Tuning a minibinder against dihydropteroate synthase

The binder covered a mostly helical surface of dihydropteroate synthase from Actinomycetes. This surface had a hydrophobic middle, rich in methionine and valine, with acidic side chains at one edge and basic ones at others. All structures and binding effects described here were computed, and none was measured.

Target sequence: MNRFRVTELPKDRVLVVAHLTSADVLDRAVEDGADIVEFDGELELPSLTGTVEVVTIPAGDEDFTLAAATVAAMSGARAVRASDVRQARKVVEMVASVMGTRPPARAMRALA

Starting binder, 63 residues: SLDFDLDIIIRISKFAENPKVREFLEEILERLEEFLRENPDVDPDERREIERNIAEIKEALGR

Predicted structure:
Amino acid sequence: MNRFRVTELPKDRVLVVAHLTSADVLDRAVEDGADIVEFDGELELPSLTGTVEVVTIPAGDEDFTLAAATVAAMSGARAVRASDVRQARKVVEMVASVMGTRPPARAMRALA
Amino acid sequence: SLDFDLDIIIRISKFAENPKVREFLEEILERLEEFLRENPDVDPDERREIERNIAEIKEALGR
């Protein structure tokens, strides 16, 4: 059973996808901050102008997975799929916070 | 106030050879230094901690 809310998904950060093989862990994934839950099927994300990208974060040591999620978010991925949902949620939110408070390119162009 | 998880930032700084990690860390530095400039009256212990983290990030960047 796939559930996702396209029109209510956050617009200001990269989404976190939890891929579940069992409904038993659904509540935990949502509590940990999954934006989209995917069950034994293909995920459909809203089409954006240009290429839509979902980046799967490879399993590995914790520091590497943090860096991989950071790289994905910095590289314009629309969503990350991660086994550690809570960690991925922290990273994508932090990247959005840090990068989202920058003046828009319009302001920088006006000064240049 | 800062919404940074400095533990996460220091942990990813190990991968500063990656261009995207560097870009993110450079932005973090700008935000931290701006915070110190805009808050000259910040608690001295907090200032020292922020300055320590700035130095660690700069070292990771090779600066």
């Amino acid at each position: 059973m796939n559930r996702f809310r396209v029109t209510e998904l956050p617009k200001d950060r990269v989404l976190v996808v939890a891929h579940l093989t069992s409904a038993d862990v659904l509540d935990r994934a949502v509590e940990d901050g999954a934006d989209i839950v995917e069950f034994d099927g293909e995920l459909e994300l809203p089409s954006l102008t240009g290429t839509v990208e979902v980046v799967t974060i490879p399993a590995g040591d914790e520091d590497f997975t943090l860096a991989a999620a950071t790289v994905a978010a910095m590289s314009g991925a629309r969503a990350v799929r991660a086994s550690d949902v809570r960690q991925a949620r922290k990273v994508v939110e932090m990247v959005a916070s840090v990068m989202g408070t920058r003046p828009p390119a319009r302001a920088m162009r006006a000064l240049a | 106030s800062l919404d940074f998880d400095l533990d996460i930032i220091i942990r990813i700084s190990k991968f500063a050879e990656n261009p995207k990690v560097r870009e993110f860390l450079e932005e973090i530095l700008e935000r931290l230094e701006e915070f110190l400039r805009e808050n000259p009256d910040v608690d001295p212990d907090e200032r020292r901690e922020i300055e320590r983290n700035i130095a660690e990030i700069k070292e990771a960047l090779g600066r």

The binder met the target with an N-terminal loop and two helices. Its first helix laid Ile8, Ile12 and Phe15 on the target, while Arg11 and Lys14 faced the acidic edge. Its second helix set Phe24 in the hydrophobic middle and ran on toward the target's Arg102. Below, residues numbered up to 34 belong to the binder, and those from 62 onward to the target. Each trial mutated the incumbent, the best design so far, and was judged against it.

Trial 1, Arg11Asp, gave a large predicted loss. The arginine, in the first helix, had formed salt bridges with the target's Glu62 and Asp63 and rested against Leu66. The variant could not be placed reliably, probably because aspartate brought a negative charge to an already acidic spot.

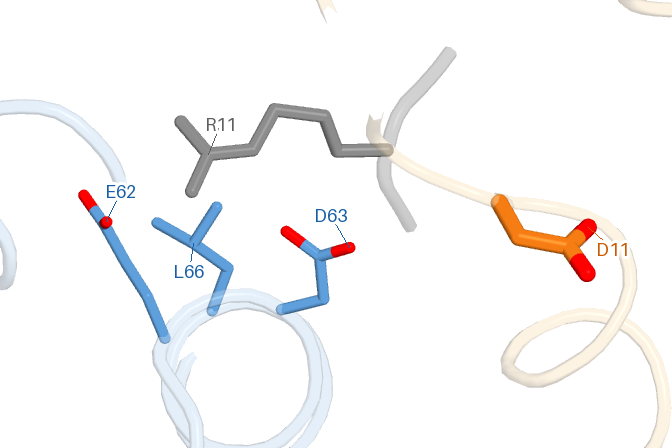
Arg11Asp overlaid on the earlier pose by Glu62, Asp63 and Leu66, with the old side chain gray, the new one orange and target residues blue. Each close-up shows one of several predicted models, with close polar atoms joined by dashes; some don't hold up in repeat predictions, and the text doesn't count them.

In trial 2, Ile8Glu + Glu30Tyr left the modelled interface about as good as before. Glu8 traded isoleucine's packing against the target's Leu66, Lys90 and Met94 for a salt bridge to Lys90, while Tyr30, in the second helix, gave up the bridge to Arg102. The binder shifted, and gains and losses may have cancelled. Neither mutation was kept.

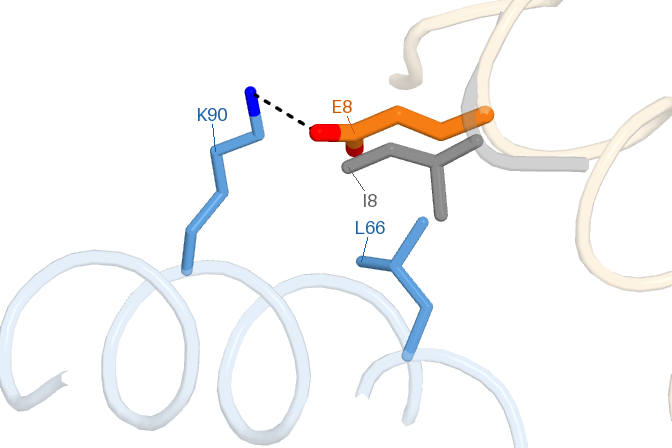
Ile8Glu near Leu66 and Lys90, with the old binder overlaid on the new pose.

Arg11His, in trial 3, was expected to help. Histidine still lay against the target's Glu62, Asp63 and Leu66, but a hydrogen bond to Asp63 replaced the salt bridges. Nearby, Lys14 settled against Asp63, Ile8 moved from Leu66 to Val91, and Phe4 reached Met94. A compact, largely neutral hydrogen-bonding ring apparently suited this edge better than a long cation. The variant became the incumbent.

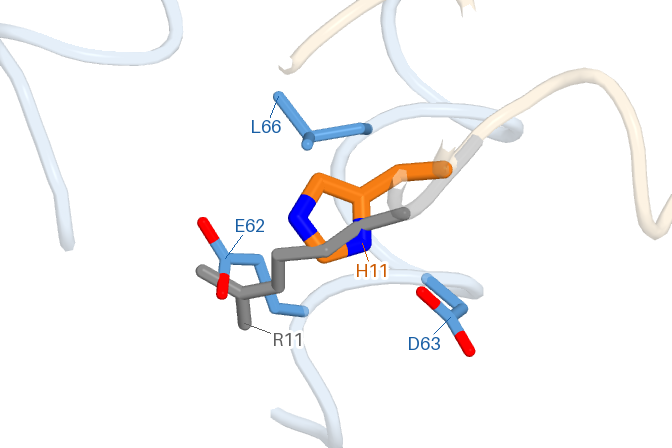
Arg11His with Glu62, Asp63 and Leu66.

Trial 4 combined Leu6His + His11Arg, and the modelled interface deteriorated sharply. Loop position 6 had no lasting contact with either side chain. The binder moved, and the restored arginine only grazed the target's Leu66, without its original salt bridges. Undoing the previous gain plausibly contributed, but an indirect effect of His6 could not be excluded.

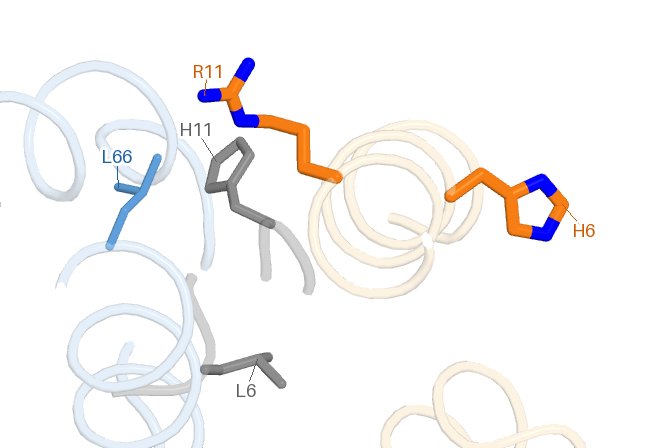
Leu6His + His11Arg and target Leu66, with the old binder overlaid on the new pose.

Lys20Asp was expected to hurt in trial 5. In the second helix, aspartate kept lysine's contacts with the target's Val71 and Met74 and added a hydrogen bond to Ser75, while the binder shifted. The contacts did not readily explain the loss, though a short carboxylate may be a poorer neighbour for hydrophobic residues than lysine's long carbon chain.

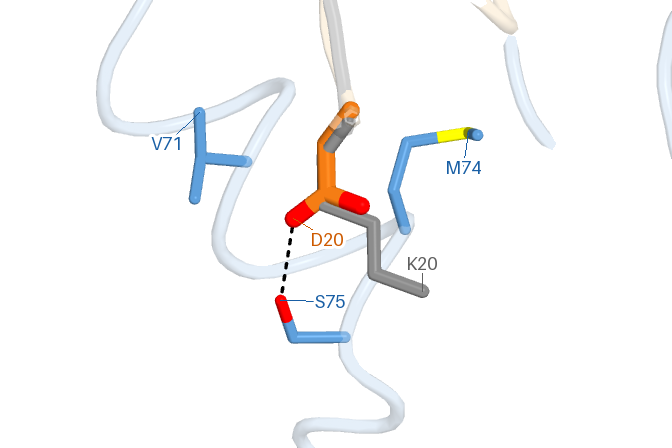
Lys20Asp with Val71, Met74 and Ser75.

Trial 6, Ile28Leu, brought a predicted gain. Isoleucine in the second helix had touched the target's Met94 and Val98, whereas leucine touched only Val98. However, the pose adjusted so that Asp5 formed a salt bridge with Lys90 and Ile8 regained Leu66. The benefit may have come from this reseating, or from leucine's greater preference for helices. Leu28 joined His11 in the incumbent.

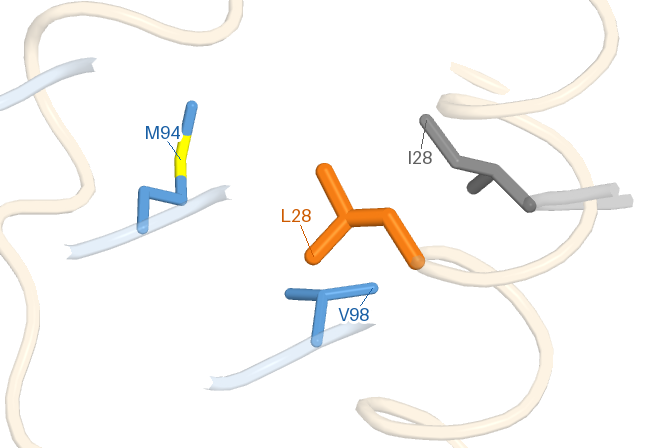
Ile28Leu with Met94 and Val98.

With Lys14Asn in trial 7, the predicted loss was large. The lysine had reached from the first helix to lie against the target's Asp63 and pair with its charge. Asparagine is shorter and neutral, and no dependable binding pose emerged, suggesting that this salt bridge mattered, especially with Arg11 gone.

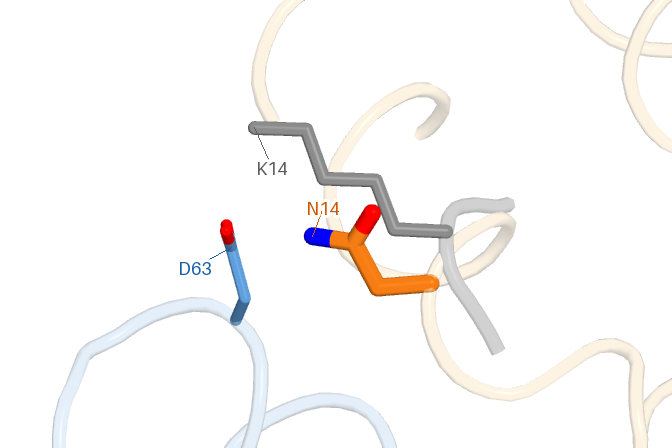
Lys14Asn beside Asp63, overlaid on the earlier pose.

Phe4His + Phe24Tyr, in trial 8, was expected to hurt badly. The loop's Phe4 had covered the target's Met94, Ser97 and Val98, but histidine found no stable partner. Tyr24 kept Thr70, Met74, Val95 and Val98 while losing Met94 and Met99, and the binder shifted. Both mutations added polarity to hydrophobic contacts, so either could have been responsible.

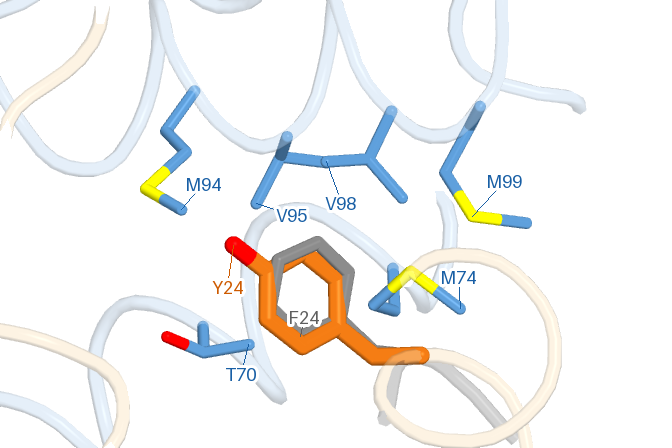
Phe24Tyr with Thr70, Met74, Met94, Val95, Val98 and Met99.

Trial 9, Glu30Leu, made little predicted difference. The salt bridge to the target's Arg102 gave way to a glancing contact. That peripheral charge pair seemed dispensable, perhaps because water competes well for exposed charges. The incumbent kept Glu30.

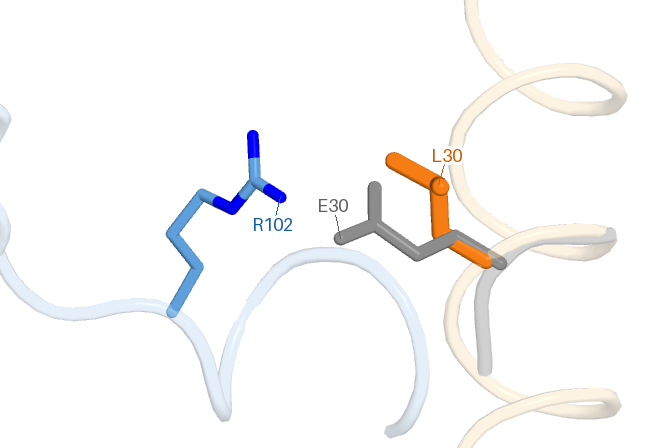
Glu30Leu with Arg102.

The modelled interface deteriorated severely in trial 10, with Ile9Met + Arg31Leu. Ile9, in the first helix, had only brushed the target's Met94. Arg31, in the second, had hydrogen-bonded to Thr101 and the backbone of Val98, despite lying near the like-charged Arg102. The variant had no reliable pose. Leucine's inability to make those bonds was a plausible cause, although the two mutations were not separated.

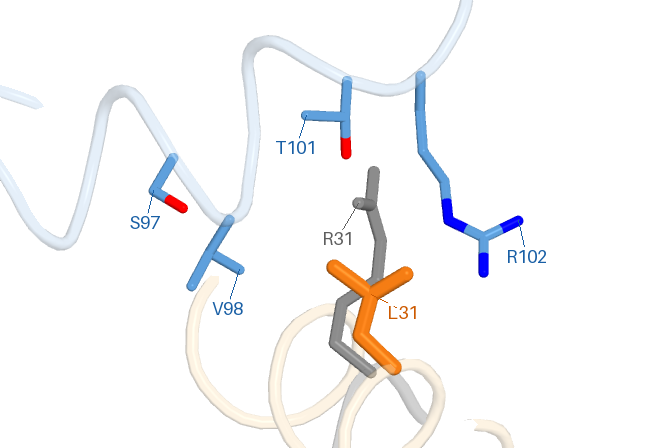
Arg31Leu by Ser97, Val98, Thr101 and Arg102, overlaid on the earlier pose.

Trial 11 introduced Ile12Lys, for a large predicted loss. Isoleucine had nestled against the target's Leu66 and Thr70, and with lysine the binder could not be positioned with confidence. Pressing a charge into this largely nonpolar patch probably cost hydration without offering a partner in return.

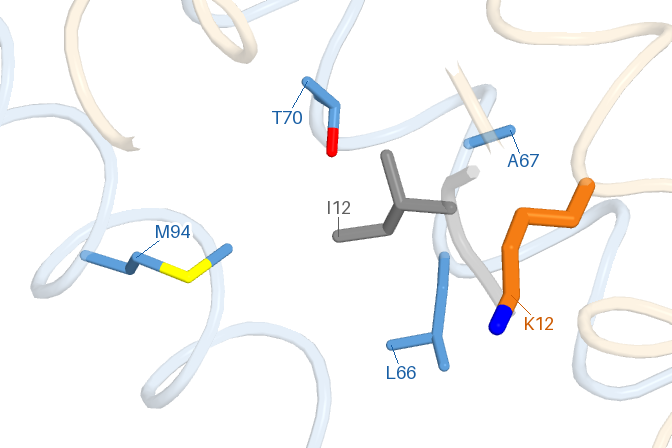
Ile12Lys by Leu66, Ala67, Thr70 and Met94, overlaid on the earlier pose.

Phe15Met, in trial 12, was expected to hurt considerably. The ring in the first helix had spanned the target's Asp63, Phe64 and Ala67, and methionine lost Phe64. The binder shifted, loosening Asp5 from Lys90, Ile8 from Met94 and His11 from Asp63. A flexible hydrophobic chain seemed a poor substitute for a broad, rigid ring.

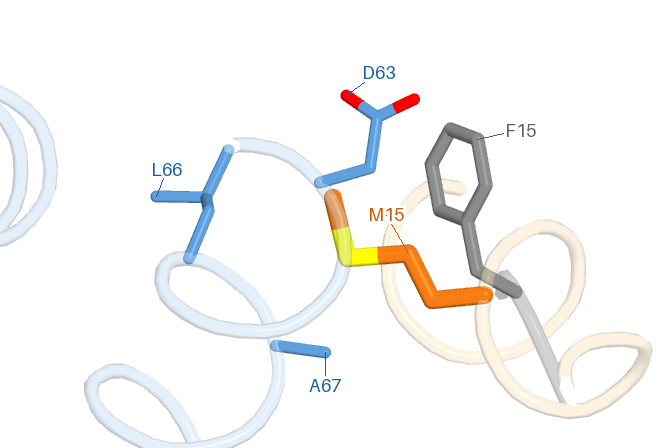
Phe15Met near Asp63, Leu66 and Ala67, with the old binder overlaid on the new pose.

In trial 13, Phe15Val produced a large predicted loss. Valine retained the target's Phe64 but lost Asp63 and Ala67, and the Lys14 salt bridge broke as the pose changed. Methionine and valine each held only part of the patch, suggesting that the position needed phenylalanine's full breadth.

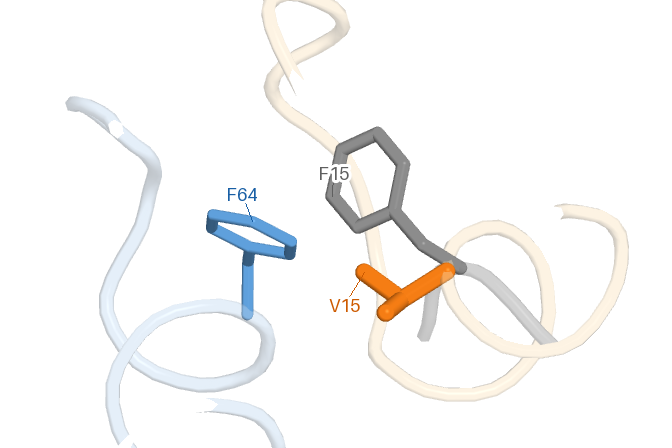
Phe15Val near Phe64, with the old binder overlaid on the new pose.

Trial 14, Glu27Ile, left the modelled interface essentially level. Glutamate in the second helix had lain against the target's Val98, Met99 and Arg102, and isoleucine kept the first two. Neither the charge nor a more hydrophobic side chain appeared decisive here, and the incumbent stood.

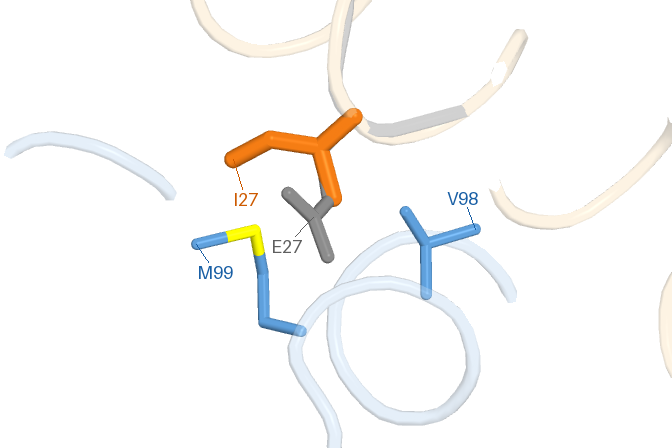
Glu27Ile near Val98 and Met99, with the old binder overlaid on the new pose.

For Phe24Val in trial 15, the modelled interface deteriorated greatly. Phenylalanine had bridged the target's Thr70, Met74, Met94, Val95, Val98 and Met99, whereas valine reached only Val71 and Met74. The binder moved, and Lys20 and Glu23 lost their hold on Met74. The small side chain probably could not fill the hydrophobic middle.

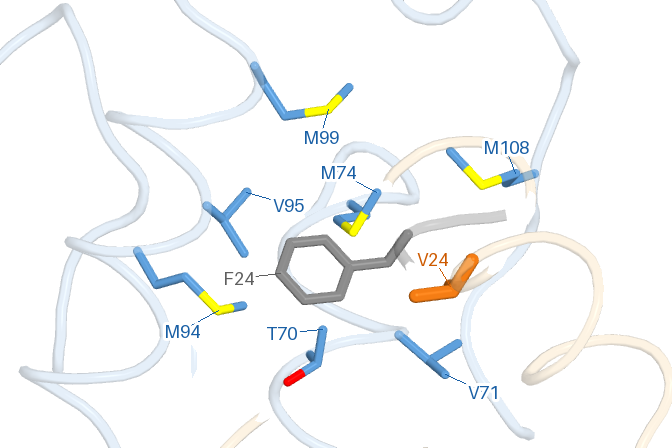
Phe24Val with Thr70, Val71, Met74, Met94, Val95, Met99 and Met108.

Trial 16 paired Asp5Tyr + His11Asn and gave a large predicted loss. Tyr5 abandoned the salt bridge to the target's Lys90 and lay against Met94 and Leu111. Asn11 still touched Asp63, but lost the hydrogen bond and the contacts with Glu62 and Leu66. In the altered pose, Phe4 took over Leu66, Lys90 and Val91 as Ile8 and Ile12 lost contacts there. The blame could not be divided between the mutations.

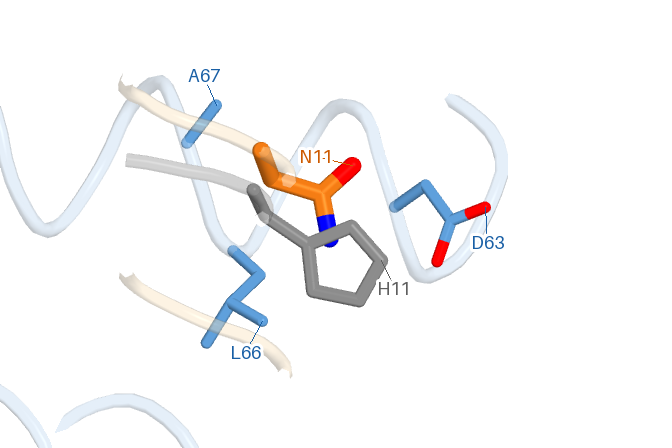
His11Asn near Asp63, Leu66 and Ala67, with the old binder overlaid on the new pose.

With Glu27Ala + Glu34Arg in trial 17, the modelled interface improved. Ala27 kept only the target's Met99, giving up Val98 and Arg102. Farther along the second helix, Arg34 skimmed Thr101, where glutamate had made no lasting contact. These contacts did not explain the gain. Alanine's helix preference or the altered charge balance may have helped, but neither mutation was tested alone. Both entered the incumbent.

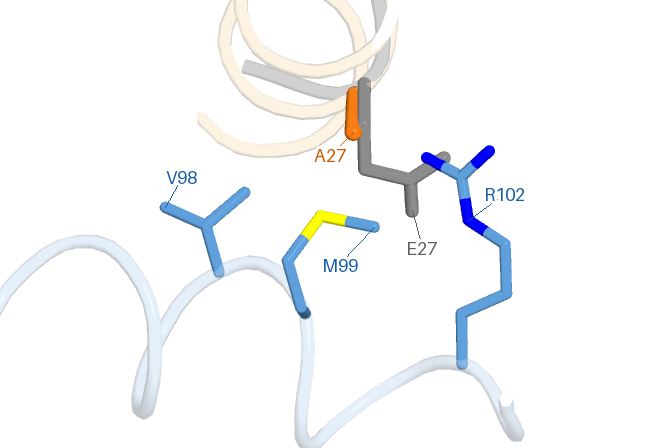
Glu27Ala with Val98, Met99 and Arg102.

Phe4His + Ile8Thr was expected to hurt substantially in trial 18. His4 only grazed the target's Met94 and Val98, while Thr8 kept Leu66 and Met94 but lost Lys90 and Val91. The loop also lost a hydrogen bond from Asp3 to Ser97 and a salt bridge from Asp7 to Lys90. Smaller, more polar side chains probably covered this patch poorly. Both trials containing His4 had fared badly, although neither isolated it.

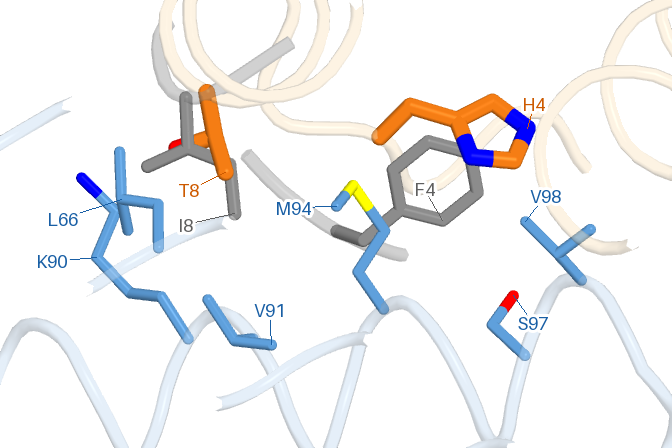
Phe4His + Ile8Thr with Leu66, Lys90, Val91, Met94, Ser97 and Val98.

Trial 19, Arg31Ile, led to a large predicted loss. In this incumbent, the arginine hydrogen-bonded to the target's Ser97, including its backbone. Isoleucine merely rested against Val98, while Asp3 lost Ser97 and Phe24 lost Met99. Together with the earlier leucine variant, this suggested that the position needed a long hydrogen-bond donor.

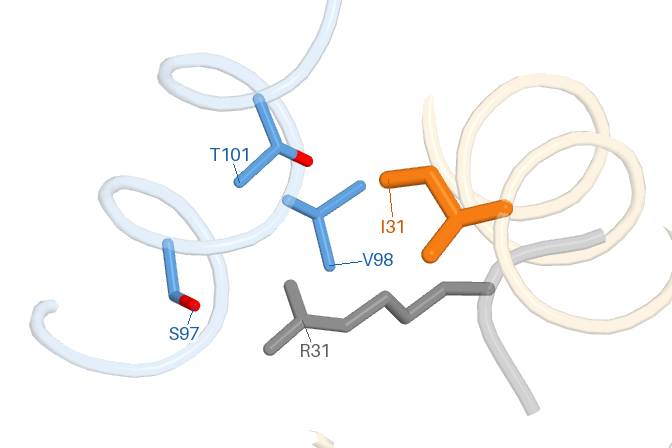
Arg31Ile with Ser97, Val98 and Thr101.

The best design overall came from trial 17 and carried Arg11His + Glu27Ala + Ile28Leu + Glu34Arg. Its interface was modelled with confidence and was predicted to be far better than the starting one.

Final binder: SLDFDLDIIIHISKFAENPKVREFLEALLERLERFLRENPDVDPDERREIERNIAEIKEALGR

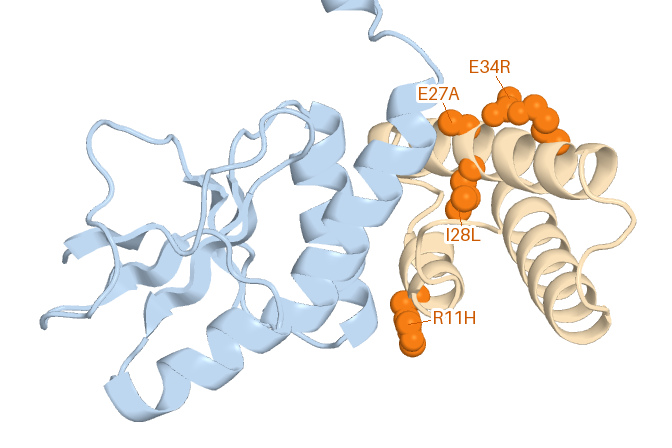
The final complex, with the target pale blue, the binder pale orange and side chains that differ from the start as orange spheres.

Against this target, the predictions favored a hydrophobic core held between polar anchors. The clearest core positions were the binder's Phe24, amid the target's methionines and valines, Phe15 over Phe64 and Ala67, and Ile12 against Leu66 and Thr70. Leucine was preferred to isoleucine at 28, beside Val98. Paired mutations gave weaker support for phenylalanine at 4 and isoleucine at 8, where glutamate also seemed tolerable.

At the edges, the predictions favored His11 and Lys14 facing the target's Asp63, and Arg31 donating hydrogen bonds around Ser97. The retained design also had loop aspartates near Lys90, and Ala27 together with Arg34. Positions 27 and 30 were permissive, and pairing with Arg102 appeared optional. The changes to avoid were shrinking the aromatic side chains at 15 and 24, placing lysine at 12 or aspartate at 11 or 20, removing the charge at 14, and replacing Arg31 with a purely hydrophobic residue.